An asparagine sits where a loop turns into a strand, beside a helix bearing a methionine and two lysines. This is the site our antibody Fv faces on a heavy metal-associated domain protein from sunflower, Helianthus annuus.

The target: MLQKKIVINIQTNCEKCRTEAMKAAAKALGVNSVEVQGEDKKRMVVIGEGVDAAALTKLVRKKIKNASLEMVQQL

The starting antibody: VH: QVQLQQSDAELVKPGASVKISCKASGYTSTGYFMHWAKQKPEQGLEWIGYINLLIGLIKYNEKFKGKATLTADKSSSTAYMQLNSLTSEDSAVYFCKRTGTEHWGQGTTLTVSS VL: DIQMTQSPASLSVSVGETVTITCRASENIGNYLAWYQQKQGKSPQLLVYAASNLADGVPSRFSGSGSGTQYSLKINSLQSEDFGSYYCQHSYGESRTFGGGTRLEIK

Here is the predicted structure of the unmutated complex.
Amino acid sequence: MLQKKIVINIQTNCEKCRTEAMKAAAKALGVNSVEVQGEDKKRMVVIGEGVDAAALTKLVRKKIKNASLEMVQQL
Amino acid sequence: QVQLQQSDAELVKPGASVKISCKASGYTSTGYFMHWAKQKPEQGLEWIGYINLLIGLIKYNEKFKGKATLTADKSSSTAYMQLNSLTSEDSAVYFCKRTGTEHWGQGTTLTVSS
Amino acid sequence: DIQMTQSPASLSVSVGETVTITCRASENIGNYLAWYQQKQGKSPQLLVYAASNLADGVPSRFSGSGSGTQYSLKINSLQSEDFGSYYCQHSYGESRTFGGGTRLEIK
């Protein structure tokens, strides 16, 4: 399957904000998985097919305004 | 390799409830979605809904609202589907399927018999 | 919800023939469409994803095509192991509606 890994930095201590950002990302077209990684929970990792990384980052920014795209990796 | 193991076949009486499980093994991530489908004997597949094990996001096909309840236990990587107020129309094989993989559960046969 | 109309419902054909199965979506699904094969008593197996990409290990005699609301699965030079049921499924948005299925039987 043609999947991409997208990593978005989410610099927040707000657990509710993080949860809402994950829900927003989960509803984007092509998303198969949404997780947060790191002990500080400041990296959102999205795996999916045909996912528009820029559009995804904009959706996440609606919940966490300082969110930024860190990486896109074709799997 | 991801594997999905469903609970054993059930024979139940009309009006009862049943809870079918789907356990994921072979990886540690719970950020994926678990979808459920129904297939009556000699008939097609119907999508029931999904649950995301990590964040608990749930969506139902309108046809199954009130019939099915989806839950999950992320510590055991197990998704559950409860079916209520069972009738003969609920007799079917029920499958689970995870996003991001080709693998389906083996199916759980439910027989509702008086 | 997006409705999927699959045709034909059944088809009786011989080994070596070419078969085309179609699915029509009630709205544009942006190539978010999969095709599954199901043998009796077994779980469905993925054949095609994203309308036209073959899953790993699927023989090249299978092909998917289409866009927008209209999609097709083609099987060239049918083999004896290809008999069974076929389903399309969309993955556009949050729902995952199946087509009604096609039973492919030996003539």
């Amino acid at each position: 399957m043609l999947q991409k890994k997208i990593v978005i930095n989410i610099q927040t201590n707000c657990e509710k904000c993080r949860t809402e950002a994950m829900k927003a990302a989960a509803k984007a077209l092509g998303v198969n998985s949404v997780e947060v990684q790191g002990e500080d929970k400041k990296r959102m990792v999205v795996i999916g097919e045909g996912v528009d990384a820029a559009a995804l980052t904009k959706l996440v920014r609606k919940k966490i305004k300082n969110a930024s795209l860190e990486m896109v990796q074709q799997l | 390799q991801v594997q999905l193991q469903q609970s054993d076949a059930e024979l139940v009486k009309p009006g009862a409830s049943v809870k079918i499980s789907c356990k994921a093994s072979g990886y540690t991530s719970t950020g994926y979605f678990m979808h459920w489908a129904k297939q009556k004997p000699e008939q097609g597949l119907e999508w029931i809904g999904y649950i995301n094990l990590l964040i608990g996001l749930i969506k139902y096909n309108e046809k199954f609202k009130g019939k099915a309840t989806l839950t999950a236990d992320k510590s055991s990587s197990t998704a559950y589907m409860q079916l209520n107020s069972l009738t003969s129309e609920d007799s079917a094989v029920y499958f689970c399927k995870r996003t991001g993989t080709e693998h389906w559960g083996q199916g759980t046969t439910l027989t509702v018999s008086s | 919800d997006i409705q999927m109309t699959q045709s034909p419902a059944s088809l009786s054909v011989s080994v070596g023939e070419t078969v085309t199965i179609t699915c029509r979506a009630s709205e544009n699904i942006g190539n978010y469409l999969a095709w599954y094969q199901q043998k009796q008593g077994k779980s469905p197996q993925l054949l095609v994803y994203a309308a036209s990409n073959l899953a790993d290990g699927v023989p090249s005699r299978f092909s998917g095509s289409g866009s927008g609301t209209q999609y097709s699965l083609k099987i060239n030079s049918l083999q004896s192991e290809d008999f069974g049921s076929y389903y399309c499924q969309h993955s556009y948005g949050e729902s995952r509606t199946f087509g009604g299925g096609t039973r492919l039987e030996i003539k």

Every structure here is a prediction, and effects on binding are judged from those models, not measured. Residues are numbered sequentially along each chain, not by an antibody scheme. Each candidate mutates the baseline, the best design so far.

If light-chain E94S goes ahead, the baseline is predicted to remain by far the better binder. Glu94 in CDR-L3 lies against the target's Lys27, while serine finds no lasting contact. The long acidic side chain plausibly suits that lysine.

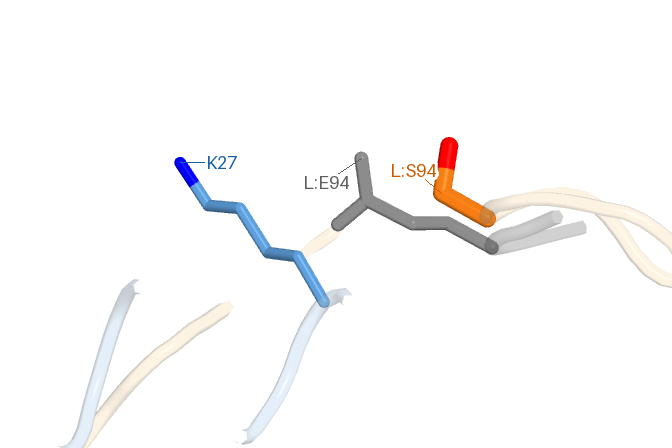
Light-chain E94S near the target's Lys27, with the old side chain gray, the new one orange and target residues blue. In every panel, a dashed line is a polar contact in that particular model; the description keeps to bonds found in a majority of the models.

Heavy-chain L54F/L57Y increases predicted binding and becomes the baseline. In CDR-H2, Phe54 keeps leucine's contacts with the target's Met22 and Glu35 and adds Val36. Tyr57 spans the target's Lys23 as well as Lys27. Broad rings probably cover the methionine and the lysines' hydrocarbon stems better, though neither mutation is tested alone.

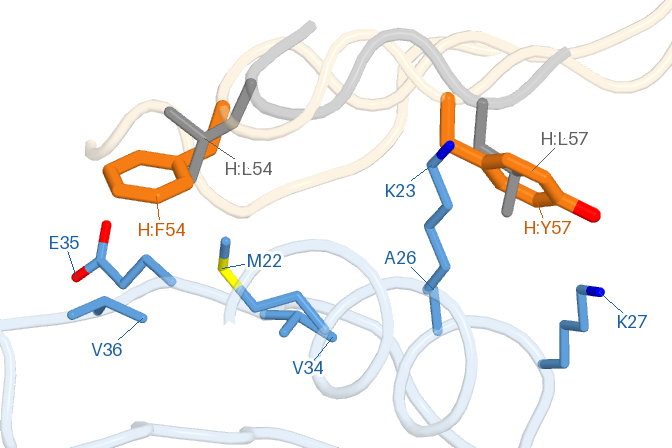
Heavy-chain L54F/L57Y with the target's Met22, Lys23, Lys27, Glu35 and Val36.

With heavy-chain G31S/Y57D, the modelled hold is much looser. Gly31 in CDR-H1 normally hydrogen-bonds through its backbone to the target's Ser33 and Val34, and Tyr57 covers the lysines. This candidate has no reliable pose, so crowding at 31 and loss of the ring are both only suspects.

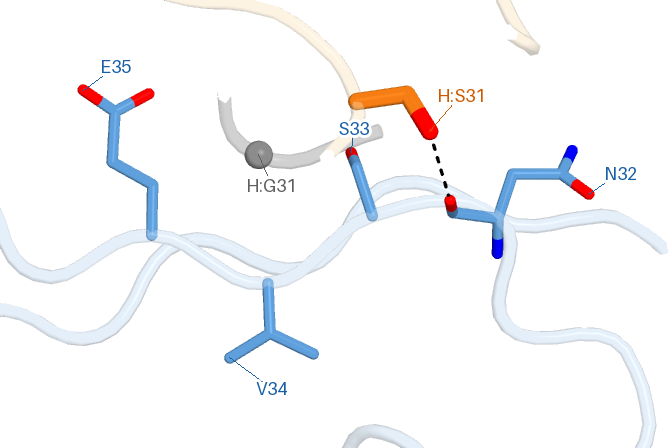
Heavy-chain G31S beside the target's Asn32, Ser33, Val34 and Glu35.

Make heavy-chain Y32R, and the baseline is expected to bind better. Tyr32 in CDR-H1 rests on the target's Asn32 and Ser33, whereas arginine only grazes them, Gln3 and Ile47. CDR-H2 also loses contacts with the target's Val34 and Lys23, suggesting a poorer overall fit.

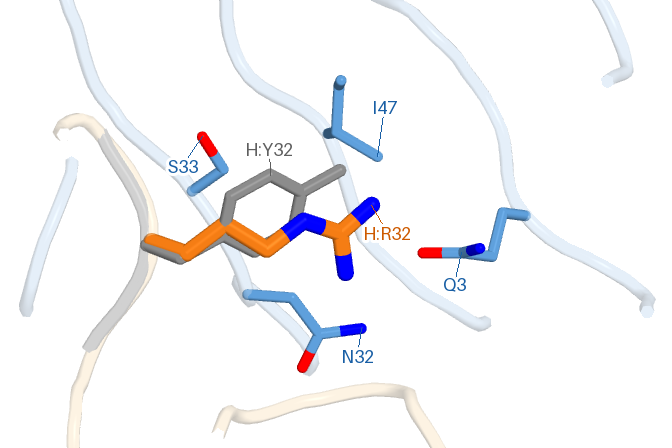
Heavy-chain Y32R with the target's Gln3, Asn32, Ser33 and Ile47.

For heavy-chain Y57K, predicted binding drops sharply, and no convincing complex forms in the model. The mutation removes the ring from the target's Lys23 and Lys27 and puts a like charge beside them. Either could hurt.

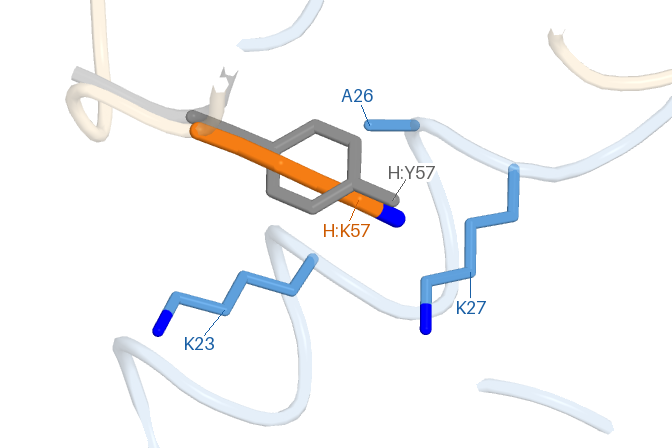
Heavy-chain Y57K, laid onto the baseline's pose, near the target's Lys23, Ala26 and Lys27.

Heavy-chain Y32R/T99A tightens the predicted hold and is carried forward. Ala99 in CDR-H3 still touches the target's Asn32 but gives up threonine's hydrogen bond to its backbone, which heavy-chain Phe33 now bonds instead. Arg32 hydrogen-bonds to the target's Gln3 and, through its backbone, Ser33, while heavy-chain Asn52 bonds to the backbone of Val34. Since arginine alone did worse, the smaller residue at 99 may let it and its loop settle against the strand.

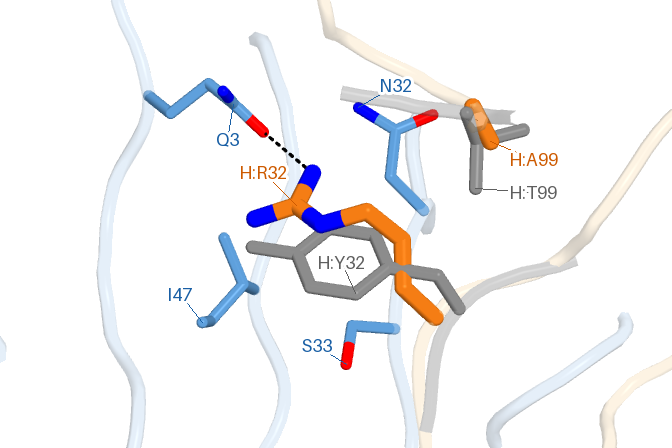
Heavy-chain Y32R/T99A with the target's Gln3, Asn32, Ser33 and Ile47.

If we introduce heavy-chain Y57T/G100L, the baseline stays far ahead in predicted binding. Tyr57 had covered the target's Lys23, Ala26 and Lys27, and the backbone of Gly100 in CDR-H3 had bonded to Gln3. Threonine may be too small or leucine too bulky, but without a dependable pose we cannot tell.

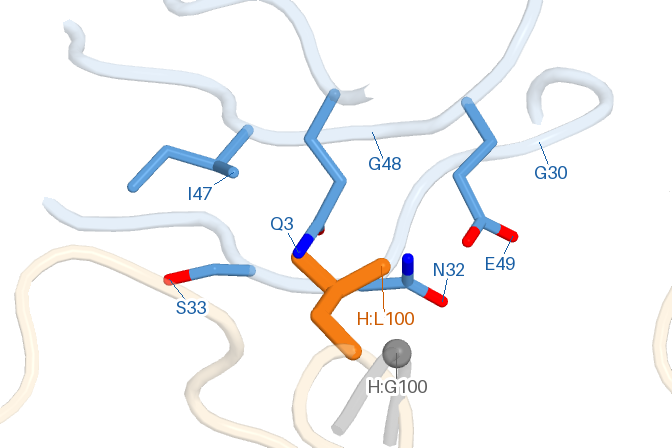
Heavy-chain G100L, laid onto the baseline's pose, near the target's Gln3, Asn32 and Ile47.

Heavy-chain E102K with light-chain Y49S raises predicted binding, giving a new baseline. Position 102 in CDR-H3 has no stable target contact either way. The light-chain framework's Tyr49 had touched the target's Met1 and bonded to the backbone of Leu2; serine instead hydrogen-bonds to the target's Glu49. Light-chain Ala50 and Asn53 join it there, although heavy-chain Arg32 loses its bond to Gln3. Removing the ring may let CDR-L2 approach, but the charge reversal could contribute too.

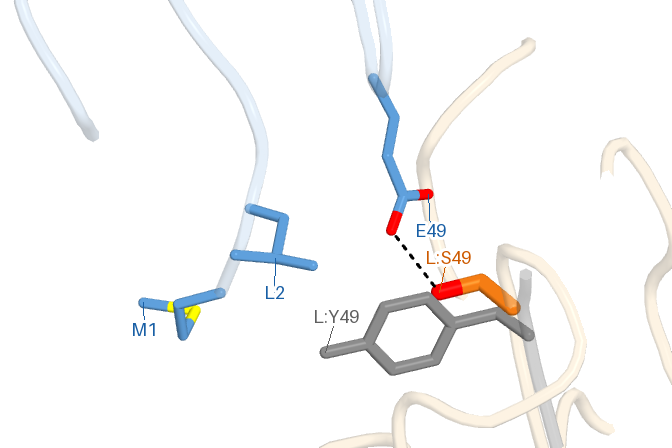
Light-chain Y49S with the target's Met1, Leu2 and Glu49.

Light-chain Y32I/N53K leaves the computed hold far looser. Tyr32 in CDR-L1 lies over the target's Leu29, Gly30 and Gly50 and bonds to the backbone of Gly50; isoleucine touches only Glu49. Lys53 in CDR-L2 stays on the target's Leu2, but despite its complementary charge it loses asparagine's hydrogen bond to Glu49. Light-chain Ser49 loses its bond too.

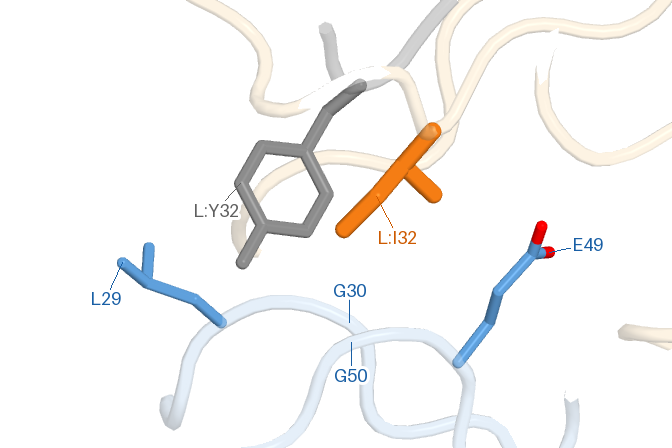
Light-chain Y32I with the target's Leu29, Gly30, Glu49 and Gly50.

Should heavy-chain A99E and light-chain Y92W go in, the baseline is expected to be much the stronger binder. Glu99 still meets the target's Asn32, and Trp92 in CDR-L3 still meets Leu29. Heavy-chain Asn52 loses its bond to Val34, but the contacts hardly explain so large a drop.

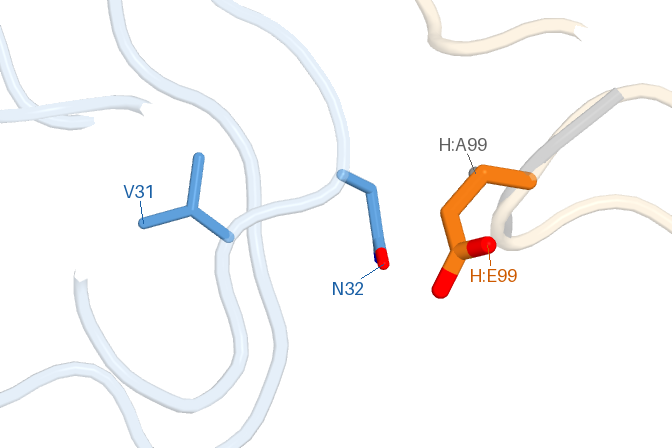
Heavy-chain A99E beside the target's Val31 and Asn32.

Heavy-chain R32W with light-chain Y32L brings a large decrease in predicted binding. Tryptophan rests on the target's Asn32, Ser33 and Ile47 but lacks the backbone bond to Ser33. Leucine keeps none of tyrosine's loop contacts, and heavy-chain Tyr57 slips off Lys23 and Ala26. Both aliphatic replacements for light-chain Tyr32 have fared poorly, though each came with another mutation.

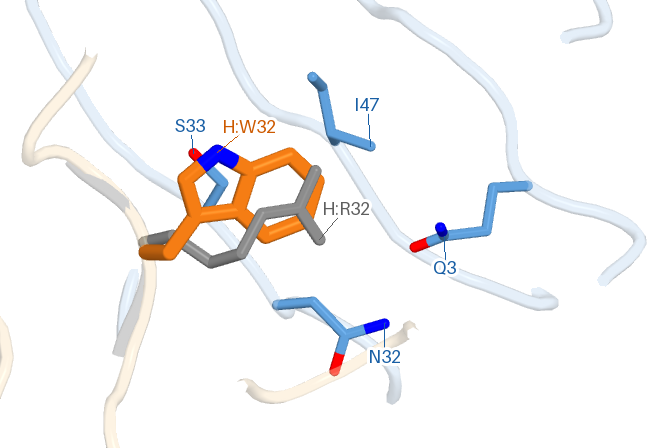
Heavy-chain R32W with the target's Asn32, Ser33 and Ile47.

Heavy-chain R32Y/A99S makes the modelled hold neither tighter nor looser, so the baseline stays. Tyrosine only brushes the target's Asn32 and Ser33. Ser99 bonds to the backbone of Asn32, while heavy-chain Phe33 and Asn52 lose their bonds to the strand. New light-chain contacts with the target's Met1 may help balance the trade.

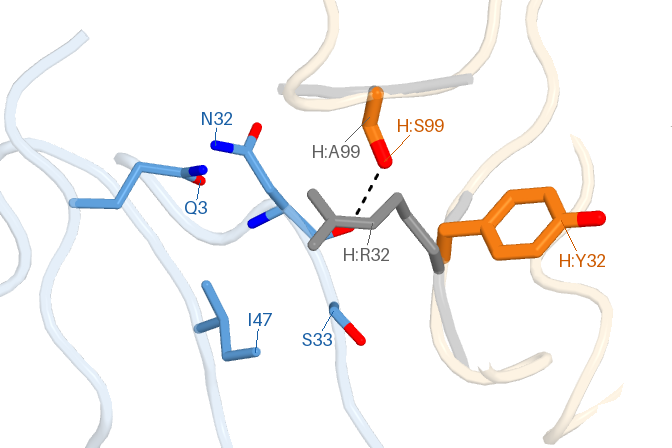
Heavy-chain R32Y/A99S with the target's Gln3, Asn32 and Ser33.

With heavy-chain R32E/Y57P in place, the baseline is predicted to bind better. Glu32 keeps the backbone bond to the target's Ser33 but no longer packs against it, and proline abandons the helix contacts of Tyr57. Light-chain Ser49 and Ala50 also let go of the target's Glu49.

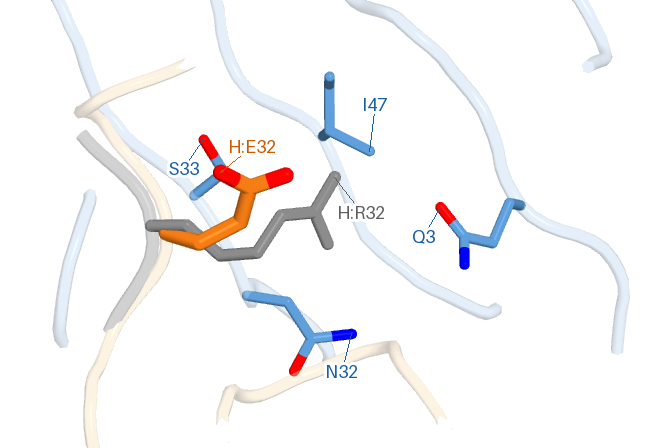
Heavy-chain R32E near the target's Gln3, Asn32 and Ser33.

Heavy-chain R32Y with light-chain E94S gives no real change in predicted binding and is not kept. Tyrosine sits against the target's Ser33 without the backbone bond, and Ser94 again leaves Lys27. The contacts don't say why a mutation so costly in the starting design is tolerated here.

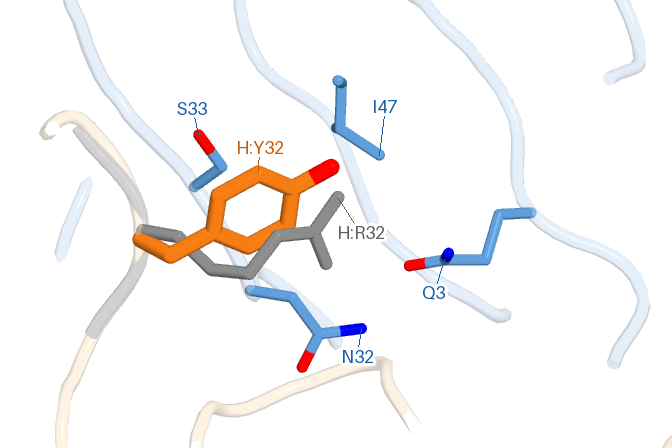
Heavy-chain R32Y with the target's Gln3, Asn32 and Ser33.

Heavy-chain I55F tightens the computed hold and becomes the baseline. Like isoleucine, this CDR-H2 phenylalanine touches the target's Met22 and Lys23, but it also reaches Val34, apparently filling the nonpolar space between helix and strand. Heavy-chain Arg32 regains its bond to Gln3, while Tyr57 loses touch with Lys27.

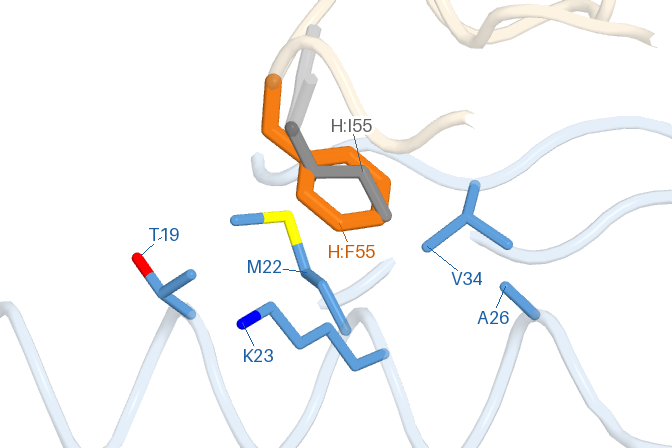
Heavy-chain I55F with the target's Met22, Lys23 and Val34.

If heavy-chain F54Y and light-chain R96Y go ahead, they are predicted only to match the baseline, which stands. Tyr54 keeps the contacts with the target's Met22, Glu35 and Val36 and adds a hydrogen bond to the backbone of Val36. Position 96 in CDR-L3 skims the target's Val31 either way. The new bond may merely replace one to water.

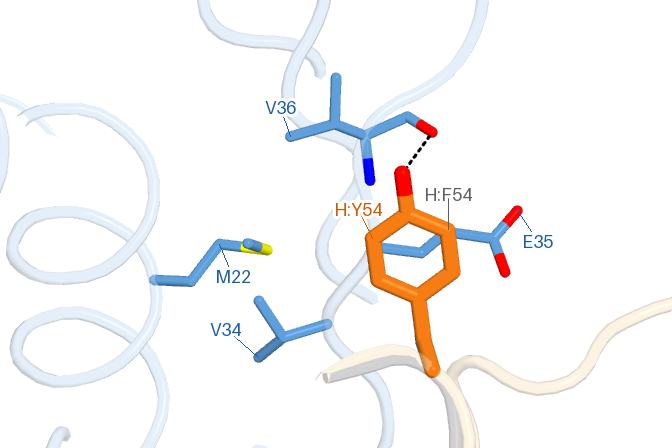
Heavy-chain F54Y with the target's Met22, Glu35 and Val36.

The best design carries heavy-chain Y32R/L54F/I55F/L57Y/T99A/E102K and light-chain Y49S. It has a confidently modelled interface and is predicted to bind far better than the start.

Its sequence: VH: QVQLQQSDAELVKPGASVKISCKASGYTSTGRFMHWAKQKPEQGLEWIGYINLFFGYIKYNEKFKGKATLTADKSSSTAYMQLNSLTSEDSAVYFCKRAGTKHWGQGTTLTVSS VL: DIQMTQSPASLSVSVGETVTITCRASENIGNYLAWYQQKQGKSPQLLVSAASNLADGVPSRFSGSGSGTQYSLKINSLQSEDFGSYYCQHSYGESRTFGGGTRLEIK

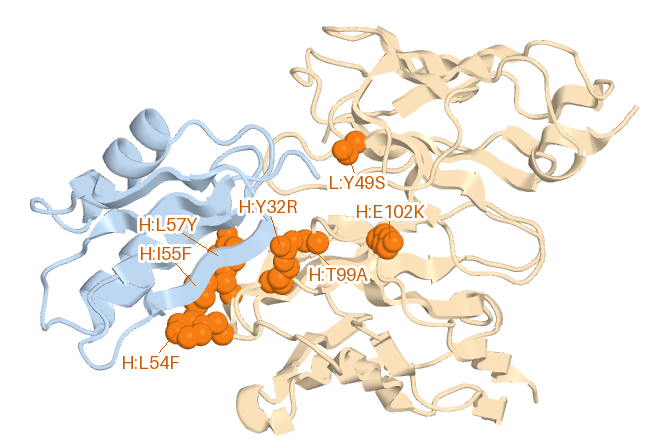
The whole final complex, with the target pale blue, the antibody pale orange and side chains that differ from the start as orange spheres.

For this target, the predictions favor aromatic side chains at heavy-chain 54, 55 and 57, covering the target's Met22, Lys23, Ala26, Val34 and Val36. The target's strand from Asn32 to Glu35 is held by hydrogen bonds from the backbone of heavy-chain 31 to 33 and from Asn52. The models favor a small residue at heavy-chain 99, with arginine or tyrosine at 32.

On the light chain, they favor Tyr32 over the target's Leu29 and Gly30, Tyr92 on Leu29, and the small polar Ser49 and Asn53 at Glu49. Glu94 is worth keeping beside Lys27, though its value depends on context.

They argue against lysine at heavy-chain 57. From paired mutations only, they also caution against short side chains there, replacing heavy-chain Gly31 or Gly100, glutamate at heavy-chain 99, and aliphatic residues at light-chain 32.